Engineer: The target is alpha-1,2-fucosyltransferase from Helicobacter pylori, an enzyme that attaches fucose to sugar chains; the stretch used here may be one domain of it.
Target sequence: MAFKVVQICGGLGNQMFQYAFAKSLQKHLNTPVLLDTTSFDWSHRKMQLELFPIDLPYASEKEIAMAKMQHLPKLVRNVLKRMGFDRVSQEIVFEYEPKLLKPSRLTYFYGYFQDPRYFDAISSLIKQTFTLPPPPRKWK
Starting minibinder, 80 residues: MSRRRRRRRRRRRRFEEEYENLREWIEEQIDRASGAARRKWERVLDIVDAIYARRDEEGEEETFQYFVSLRRMLEIVEGE

Computed backbone of the complex, before any changes:
Amino acid sequence: MAFKVVQICGGLGNQMFQYAFAKSLQKHLNTPVLLDTTSFDWSHRKMQLELFPIDLPYASEKEIAMAKMQHLPKLVRNVLKRMGFDRVSQEIVFEYEPKLLKPSRLTYFYGYFQDPRYFDAISSLIKQTFTLPPPPRKWK
Amino acid sequence: MSRRRRRRRRRRRRFEEEYENLREWIEEQIDRASGAARRKWERVLDIVDAIYARRDEEGEEETFQYFVSLRRMLEIVEGE
């Protein structure tokens, strides 16, 4: 099963960056990418990306579990991680990691991805998806 | 006033300024927009105000980061 899953969490701006990364991942790798929105099941924050015309599907519980290697017993999963077969990305907080957009064995991605370089190659598509009128002035 | 109070007061002021600036900018978009674009901006404003209203439950730092991340994305989308 050749698909990838990206976690969506946090506030709207965070969700927008995570979607932009997910869409860029889909376009760079030409592979299905699904959104994990389950973080909102136990949070008072809400999934709000549907304000915009996003076009990636939501992952099922089964697809999320497979992407996280959670269909395997915990002991087996831990052994695979130690052997270098982990399929879950490191949490991306500050750094731009261009290798994430390259072919790899990773299938579950989480982090903030708050760097426009993740979606430079598709910047016009992202801007069109999130189109808002131009601001009247610069932010203070 | 102690150094601890001054730092908390400055963080509070920075937080309130971020919210106020974001809200004002969105209101200007609402005033200039019509139809679907206006409804989209009104919904963004509703979301921002709802998050602000829960700041005591969520914490000011988390709420501040929400506003900062939204502002950063909007700046990118609008070309600046």
Where on the target does the binder sit?

Analyst: On a largely greasy patch. Target helices supply Leu12, Met16, Phe17, Phe119 and Phe130, among others, while nearby loops add polar groups such as His44, Arg45 and Gln114. The binder covers it with helices 2 and 3. On helix 3, Leu70, Met73, Ile76 and Val77 lie against the greasy part, and Arg72 hydrogen-bonds to Gln114. On helix 2, Glu58 forms a salt bridge with target Arg45. Every structure and every binding outcome here is computed from a modelled interface, not measured.

Engineer: Start with p.Glu78Ala. Is it a gain-of-affinity substitution?

Analyst: No, predicted affinity is essentially unchanged, so the starting design remains the reference. Glu78 sits in the loop after helix 3 and has no steady contact with the target; neither does Ala78. Removing a charge that touches nothing probably costs little.

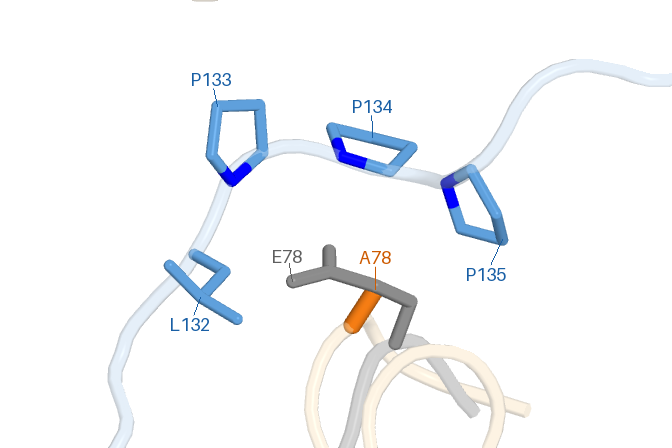
Close-up of p.Glu78Ala, with the old side chain gray, the new one orange and target residues Leu132, Pro133, Pro134 and Pro135 blue. The close-ups each come from a single predicted structure, whose polar contacts are dashed; a bond that most other predictions lack is treated as absent in the text.

Engineer: Next, p.Leu70Asn. Up, down, or flat: predicted binding after this change?

Analyst: Down, by a large margin, and the reference stays. Leu70, on helix 3, rests against target Leu12 and Gly13. The model gives no trustworthy position for Asn70, so its new contacts can't be read. A likely reason is that a polar side chain suits this greasy spot poorly.

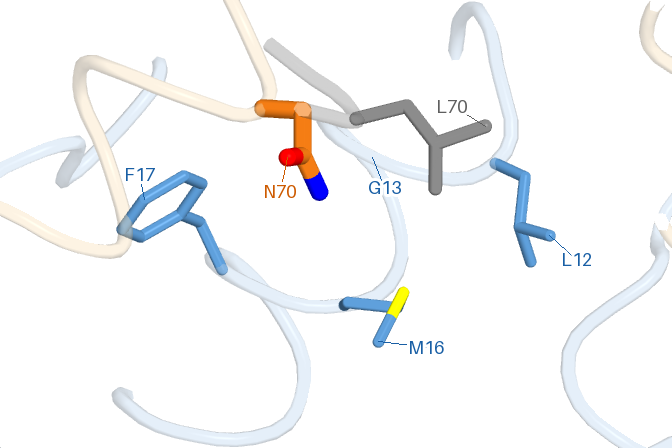
Close-up of p.Leu70Asn, the variant laid onto the earlier design's pose, with target residues Leu12, Gly13, Met16 and Phe17.

Engineer: Would the p.Val77Phe variant be preferred over the reference for engaging the target?

Analyst: No, the reference is predicted to bind far better, and it is kept. Val77, near the end of helix 3, lies against target Phe130. Phe77 is just as greasy but much larger, so bulk is the likelier problem, though its placement is too uncertain to show a clash.

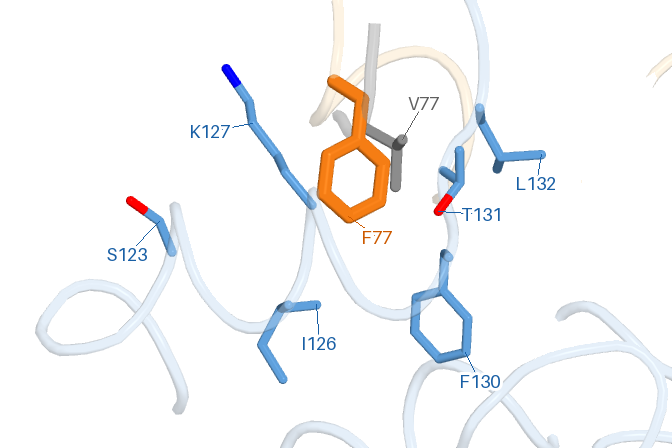
Close-up of p.Val77Phe with target residues Ser123, Ile126, Lys127, Phe130, Thr131 and Leu132.

Engineer: Back to position 70 with p.Leu70Ala. Which direction does the affinity move?

Analyst: Downward, and far, by prediction; the reference is unchanged. Alanine is nonpolar, so polarity can't be the whole story at this position. It is also much smaller than leucine, and probably fills less of the space beside target Leu12 and Gly13. Again the variant's own pose is unreliable.

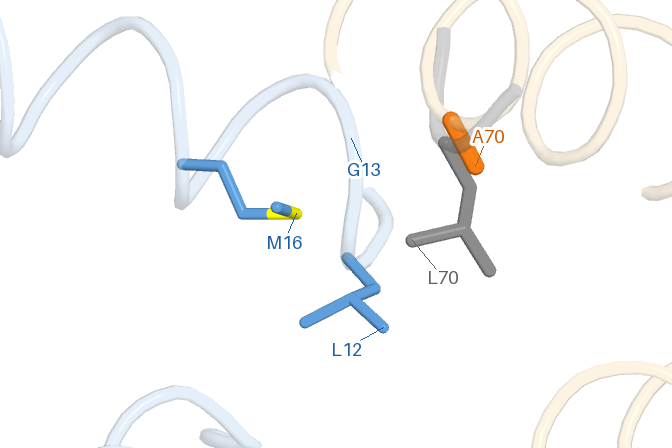
Close-up of p.Leu70Ala with target residues Leu12, Gly13 and Met16.

Engineer: Now three changes together, p.Glu24Arg/p.Arg32His/p.Thr63Pro. What's the effect on binding?

Analyst: Negative, as predicted, though not among the largest drops. The reference holds. In helix 1, Glu24 has no steady contact and Arg32 only grazes target Pro135; Thr63, in helix 3, only grazes target Arg45. With so little contact to lose and no reliable pose for the replacements, the contacts don't explain the drop, and no single change can be blamed.

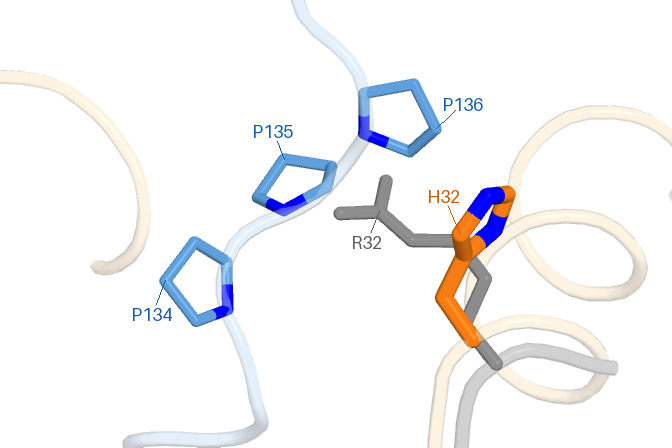
Close-up of p.Arg32His with target residues Pro134, Pro135 and Pro136.

Engineer: Is p.Ser69Thr a gain-of-affinity substitution?

Analyst: Yes, predicted affinity improves by a large margin, and this design becomes the reference. Ser69, on helix 3, touches target Gly13, and its side chain hydrogen-bonds to the backbone of Asn14. Thr69 gives up that bond but packs against Gly13, Asn14 and Phe17. Threonine's extra methyl group probably helps, although the whole pose also shifts and binder Arg54 loses its packing on target His44.

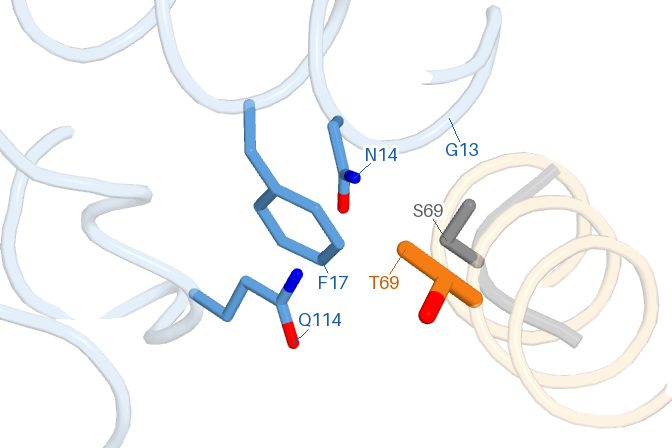
Close-up of p.Ser69Thr with target residues Gly13, Asn14, Phe17 and Gln114.

Engineer: On that background, p.Ala37Arg. Up, down, or flat?

Analyst: Flat, according to the predictions, so the Thr69 design stays the reference. Position 37, on helix 2, touches target Pro133 with either side chain. Elsewhere, binder Arg72 gains a hydrogen bond to the side chain of Gln114, but that brings no predicted benefit overall.

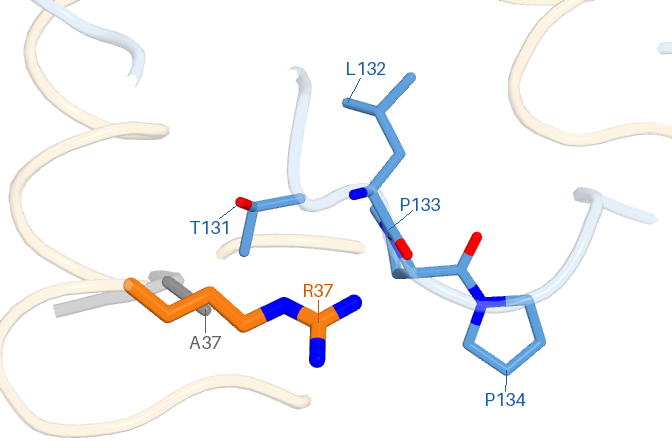
Close-up of p.Ala37Arg with target residues Thr131, Leu132, Pro133 and Pro134.

Engineer: Would the p.Gly79Pro variant be preferred over the reference?

Analyst: Yes, it is predicted to bind better, and it is carried forward. Gly79, in the loop after helix 3, only brushes target Lys127. Pro79 packs on target Thr131, and the backbone of neighbouring Val77 now hydrogen-bonds to Thr131. Glycine has no side chain to offer, so the added nonpolar surface is a plausible reason.

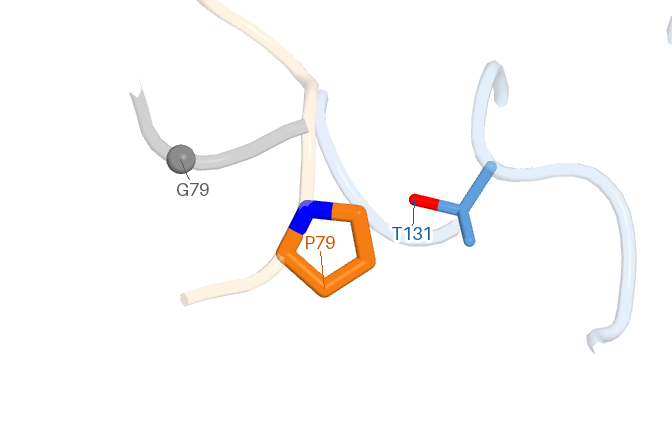
Close-up of p.Gly79Pro, the old binder laid onto the new pose, with target residue Thr131.

Engineer: Which direction does the affinity move with p.Arg72Phe?

Analyst: Downward, by a large predicted margin; the reference, now with Thr69 and Pro79, stays. Arg72, on helix 3, packs on target Phe17 while its side chain hydrogen-bonds to the backbone of Gln114. Phenylalanine's side chain can't form such a bond, which probably matters, but Phe72 has no dependable modelled position.

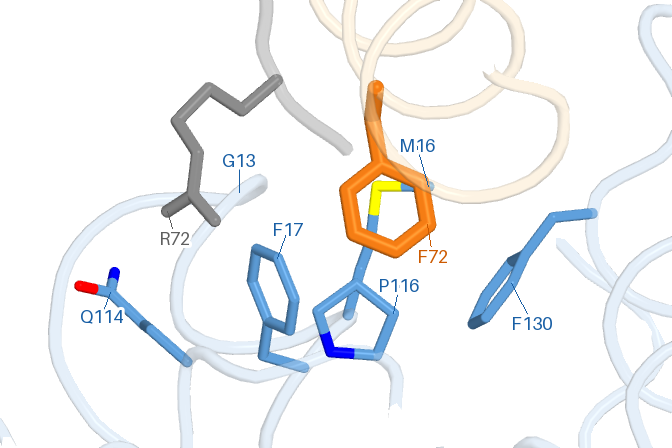
Close-up of p.Arg72Phe with target residues Gly13, Met16, Phe17, Gln114, Pro116 and Phe130.

Engineer: And p.Ile47Phe/p.Ile51Thr/p.Pro79Thr?

Analyst: Neutral, by prediction, and the reference stays. On helix 2, Phe47 keeps Ile47's contact with target Gln48 and adds Leu51, while position 51 only grazes Arg45 before and after. In the loop, Thr79 loses the packing on Thr131. Gains and losses may offset each other, but the three effects can't be separated.

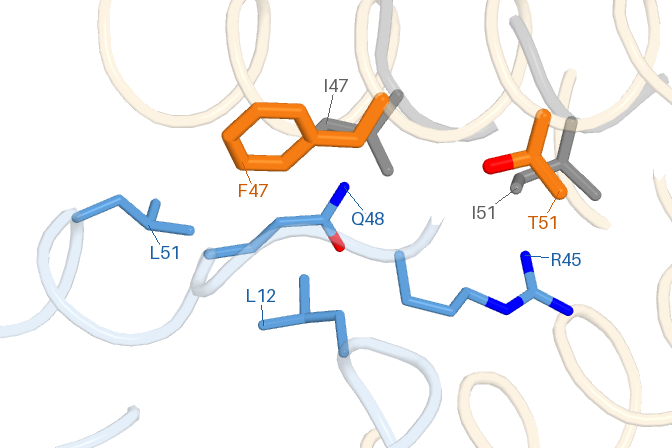
Close-up of p.Ile47Phe/p.Ile51Thr with target residues Leu12, Arg45, Gln48 and Leu51.

Engineer: Is p.Ile47Leu, alone, a gain-of-affinity substitution?

Analyst: No, it is predicted to reduce affinity, and the reference is retained. Leu47 still packs on target Gln48, so its own contact doesn't explain the drop. The losses are on helix 3: Tyr66 no longer hydrogen-bonds to the backbone of Leu12 or packs on Arg45, though it gains a bond to Gln48, and Arg72 leaves Phe17. Why so similar a side chain would cause this is unclear.

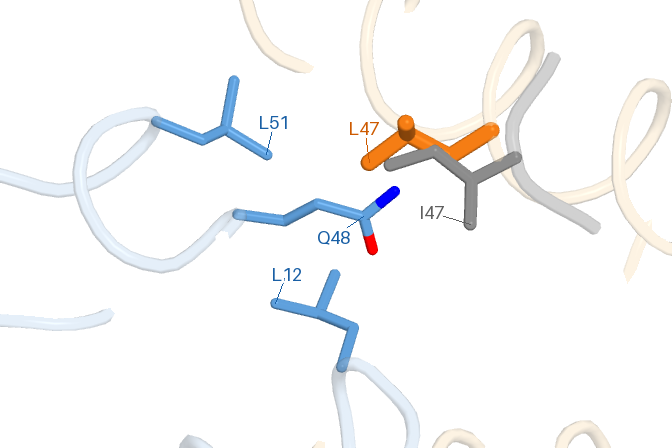
Close-up of p.Ile47Leu with target residues Leu12, Gln48 and Leu51.

Engineer: p.Ile76Tyr: up, down, or flat?

Analyst: Down, with a large predicted loss; the reference stands. Ile76, on helix 3, packs on target Phe17, Pro116 and Phe119. Tyr76 reaches Ser123 and Lys127 and hydrogen-bonds to Asp120, but leaves Phe17, and Pro79 loses Thr131. The new bond evidently doesn't compensate, perhaps because the larger ring fits poorly.

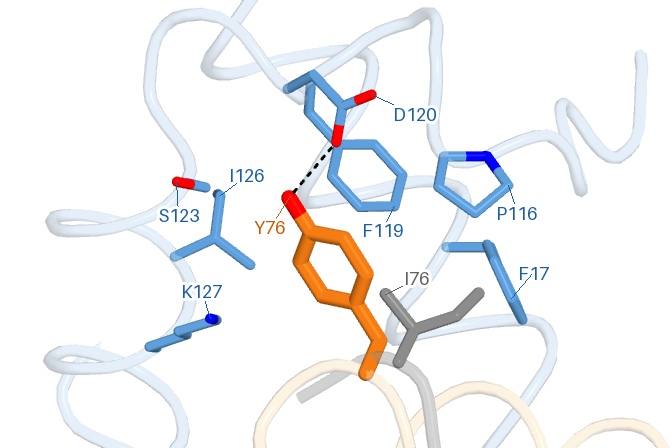
Close-up of p.Ile76Tyr with target residues Phe17, Pro116, Phe119, Asp120, Ser123, Ile126 and Lys127.

Engineer: Would p.Ile76Phe, without the hydroxyl, be preferred over the reference?

Analyst: No, the reference is again predicted to bind far better, and it stays. Phe76 also gives up Phe17, this time for Ser123, Ile126 and Lys127, and both Pro79 and the backbone of Val77 lose Thr131. With both aromatic variants falling, size looks a likelier cause than the hydroxyl.

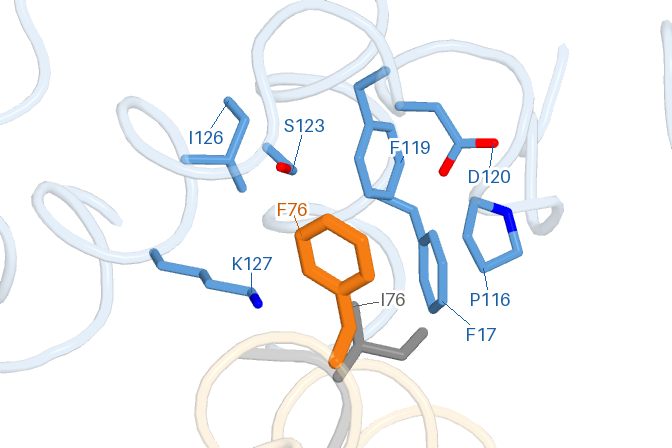
Close-up of p.Ile76Phe with target residues Phe17, Pro116, Phe119, Asp120, Ser123, Ile126 and Lys127.

Engineer: What if position 69 goes back, p.Thr69Ser? Which direction?

Analyst: Downward, and far, in the predictions, so Thr69 stays in the reference. Ser69 keeps Gly13 and hydrogen-bonds to the side chain of Asn14, but loses the packing on Asn14 and Phe17. That again suggests the methyl group is worth more here than a hydrogen bond.

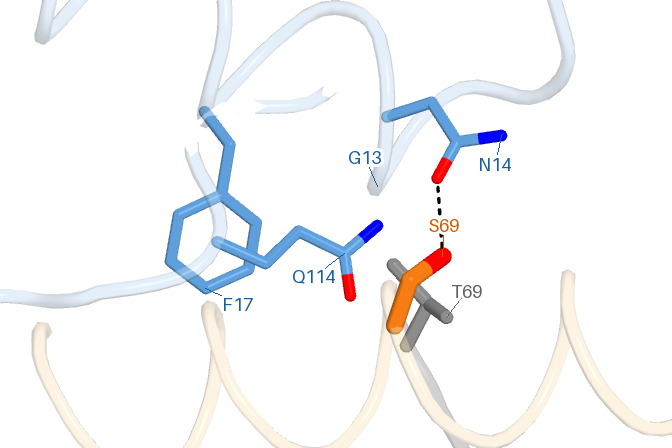
Close-up of p.Thr69Ser with target residues Gly13, Asn14, Phe17 and Gln114.

Engineer: The effect of p.Arg43Leu/p.Leu70Met/p.Val77Thr?

Analyst: Negative, strongly so by prediction; the reference is kept. Arg43, on helix 2, only grazes target Leu51. Leu70 packs on Leu12 and Gly13, and Val77 on Lys127 and Phe130. None of the replacements has a reliable pose, so the loss can't be assigned to any one of them.

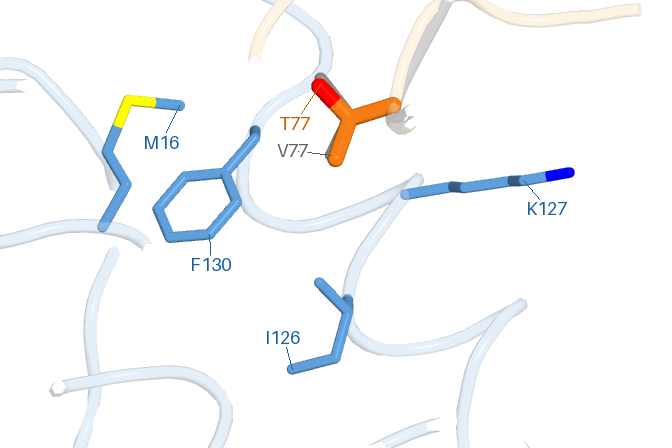
Close-up of p.Val77Thr with target residues Met16, Ile126, Lys127 and Phe130.

Engineer: Is p.Leu70Thr a gain-of-affinity substitution?

Analyst: No, it is predicted to reduce affinity greatly, and the reference remains. Threonine is smaller and more polar than leucine, so it probably covers target Leu12 and Gly13 less well. Its modelled position is too uncertain to confirm that.

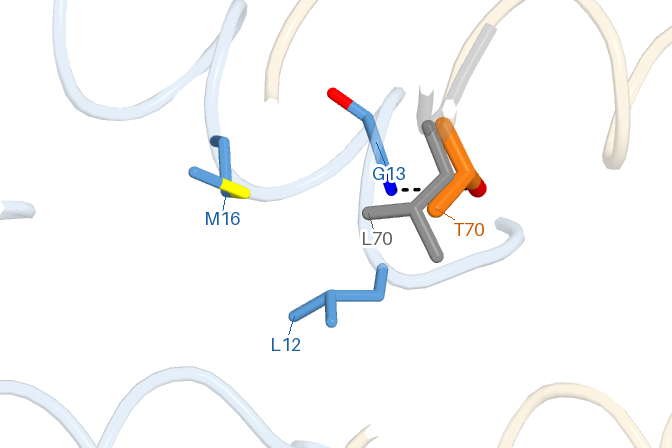
Close-up of p.Leu70Thr with target residues Leu12, Gly13 and Met16.

Engineer: p.Lys40Arg/p.Arg54Ile/p.Met73Phe: up, down, or flat?

Analyst: Down, again by a large predicted margin, with no change of reference. On helix 2, Arg40 swaps Lys40's contact with target Leu132 for Phe52 and hydrogen-bonds to the backbone of Leu51; Ile54 loses a faint touch on His44. On helix 3, Phe73 keeps all of Met73's partners: Met16, Phe17, Phe119 and Phe130. However, Arg72 leaves Phe17, and Val77 loses both Phe130 and its backbone bond to Thr131. Which change is responsible stays open.

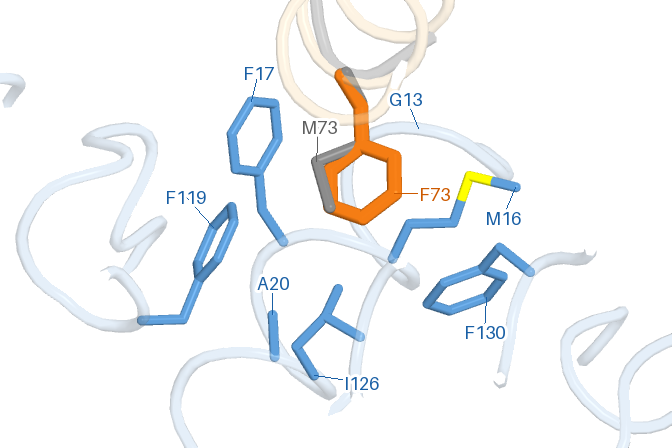
Close-up of p.Met73Phe with target residues Gly13, Met16, Phe17, Ala20, Phe119, Ile126 and Phe130.

Engineer: Would p.Arg3Phe/p.Arg4Tyr/p.Lys40Leu be preferred over the reference?

Analyst: Yes, it is predicted to bind better, and it becomes the reference. Positions 3 and 4, in the loop before helix 1, have no steady contact before or after. Leu40 packs on target Leu51 and Phe52, where a nonpolar side chain plausibly suits better than a charged one. Ala36 gains Pro133, while Val77's backbone bond to Thr131 is lost. Leu40 is the most visible difference, but the credit can't be divided.

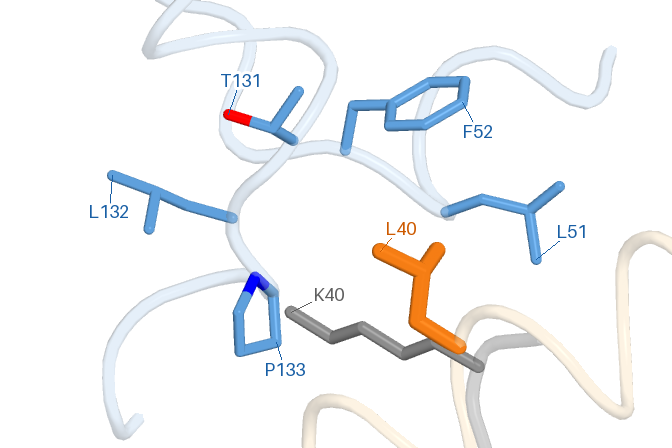
Close-up of p.Lys40Leu with target residues Leu51, Phe52, Thr131, Leu132 and Pro133.

Engineer: So which design finishes best?

Analyst: That last one, carrying Phe3, Tyr4, Leu40, Thr69 and Pro79, predicted to bind far better than the starting design.
Final sequence: MSFYRRRRRRRRRRFEEEYENLREWIEEQIDRASGAARRLWERVLDIVDAIYARRDEEGEEETFQYFVTLRRMLEIVEPE

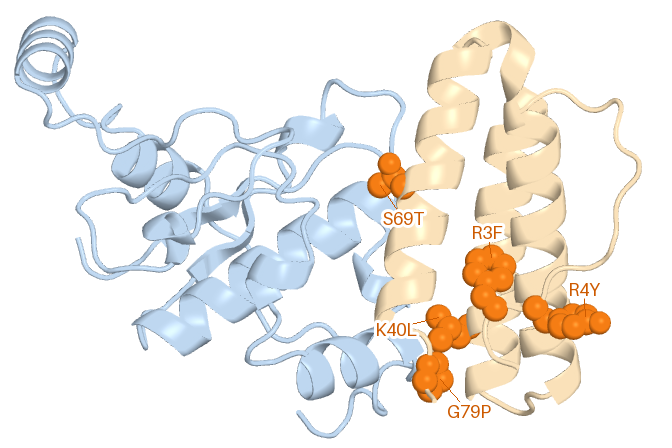
The whole final complex, target pale blue and binder pale orange, with the side chains that differ from the start as orange spheres.

Engineer: What does this target want from a binder?

Analyst: The predictions favor a close-fitting, mostly greasy helix 3. Position 70 wants leucine: asparagine, alanine and threonine each fall far on their own, and methionine appears only in a losing combination. Position 69 wants threonine over serine. Position 76 favors isoleucine over the larger aromatics, and position 77 favors valine over phenylalanine. Arg72 should stay, since it pairs packing on Phe17 with hydrogen bonding at Gln114.

Around that core, proline beats glycine at 79, though threonine there is tolerated within a neutral combination. At 47, isoleucine beats leucine, while phenylalanine is tolerated in that same combination. Leucine at 40 looks promising but was never tested alone. Positions 37 and 78 seem forgiving of the single changes tried.

What to avoid is polar or undersized side chains at 70, bulky rings at 76 and 77, and trading away Arg72. A new hydrogen bond is no guarantee either: Tyr76 gains one and is still predicted to bind far worse.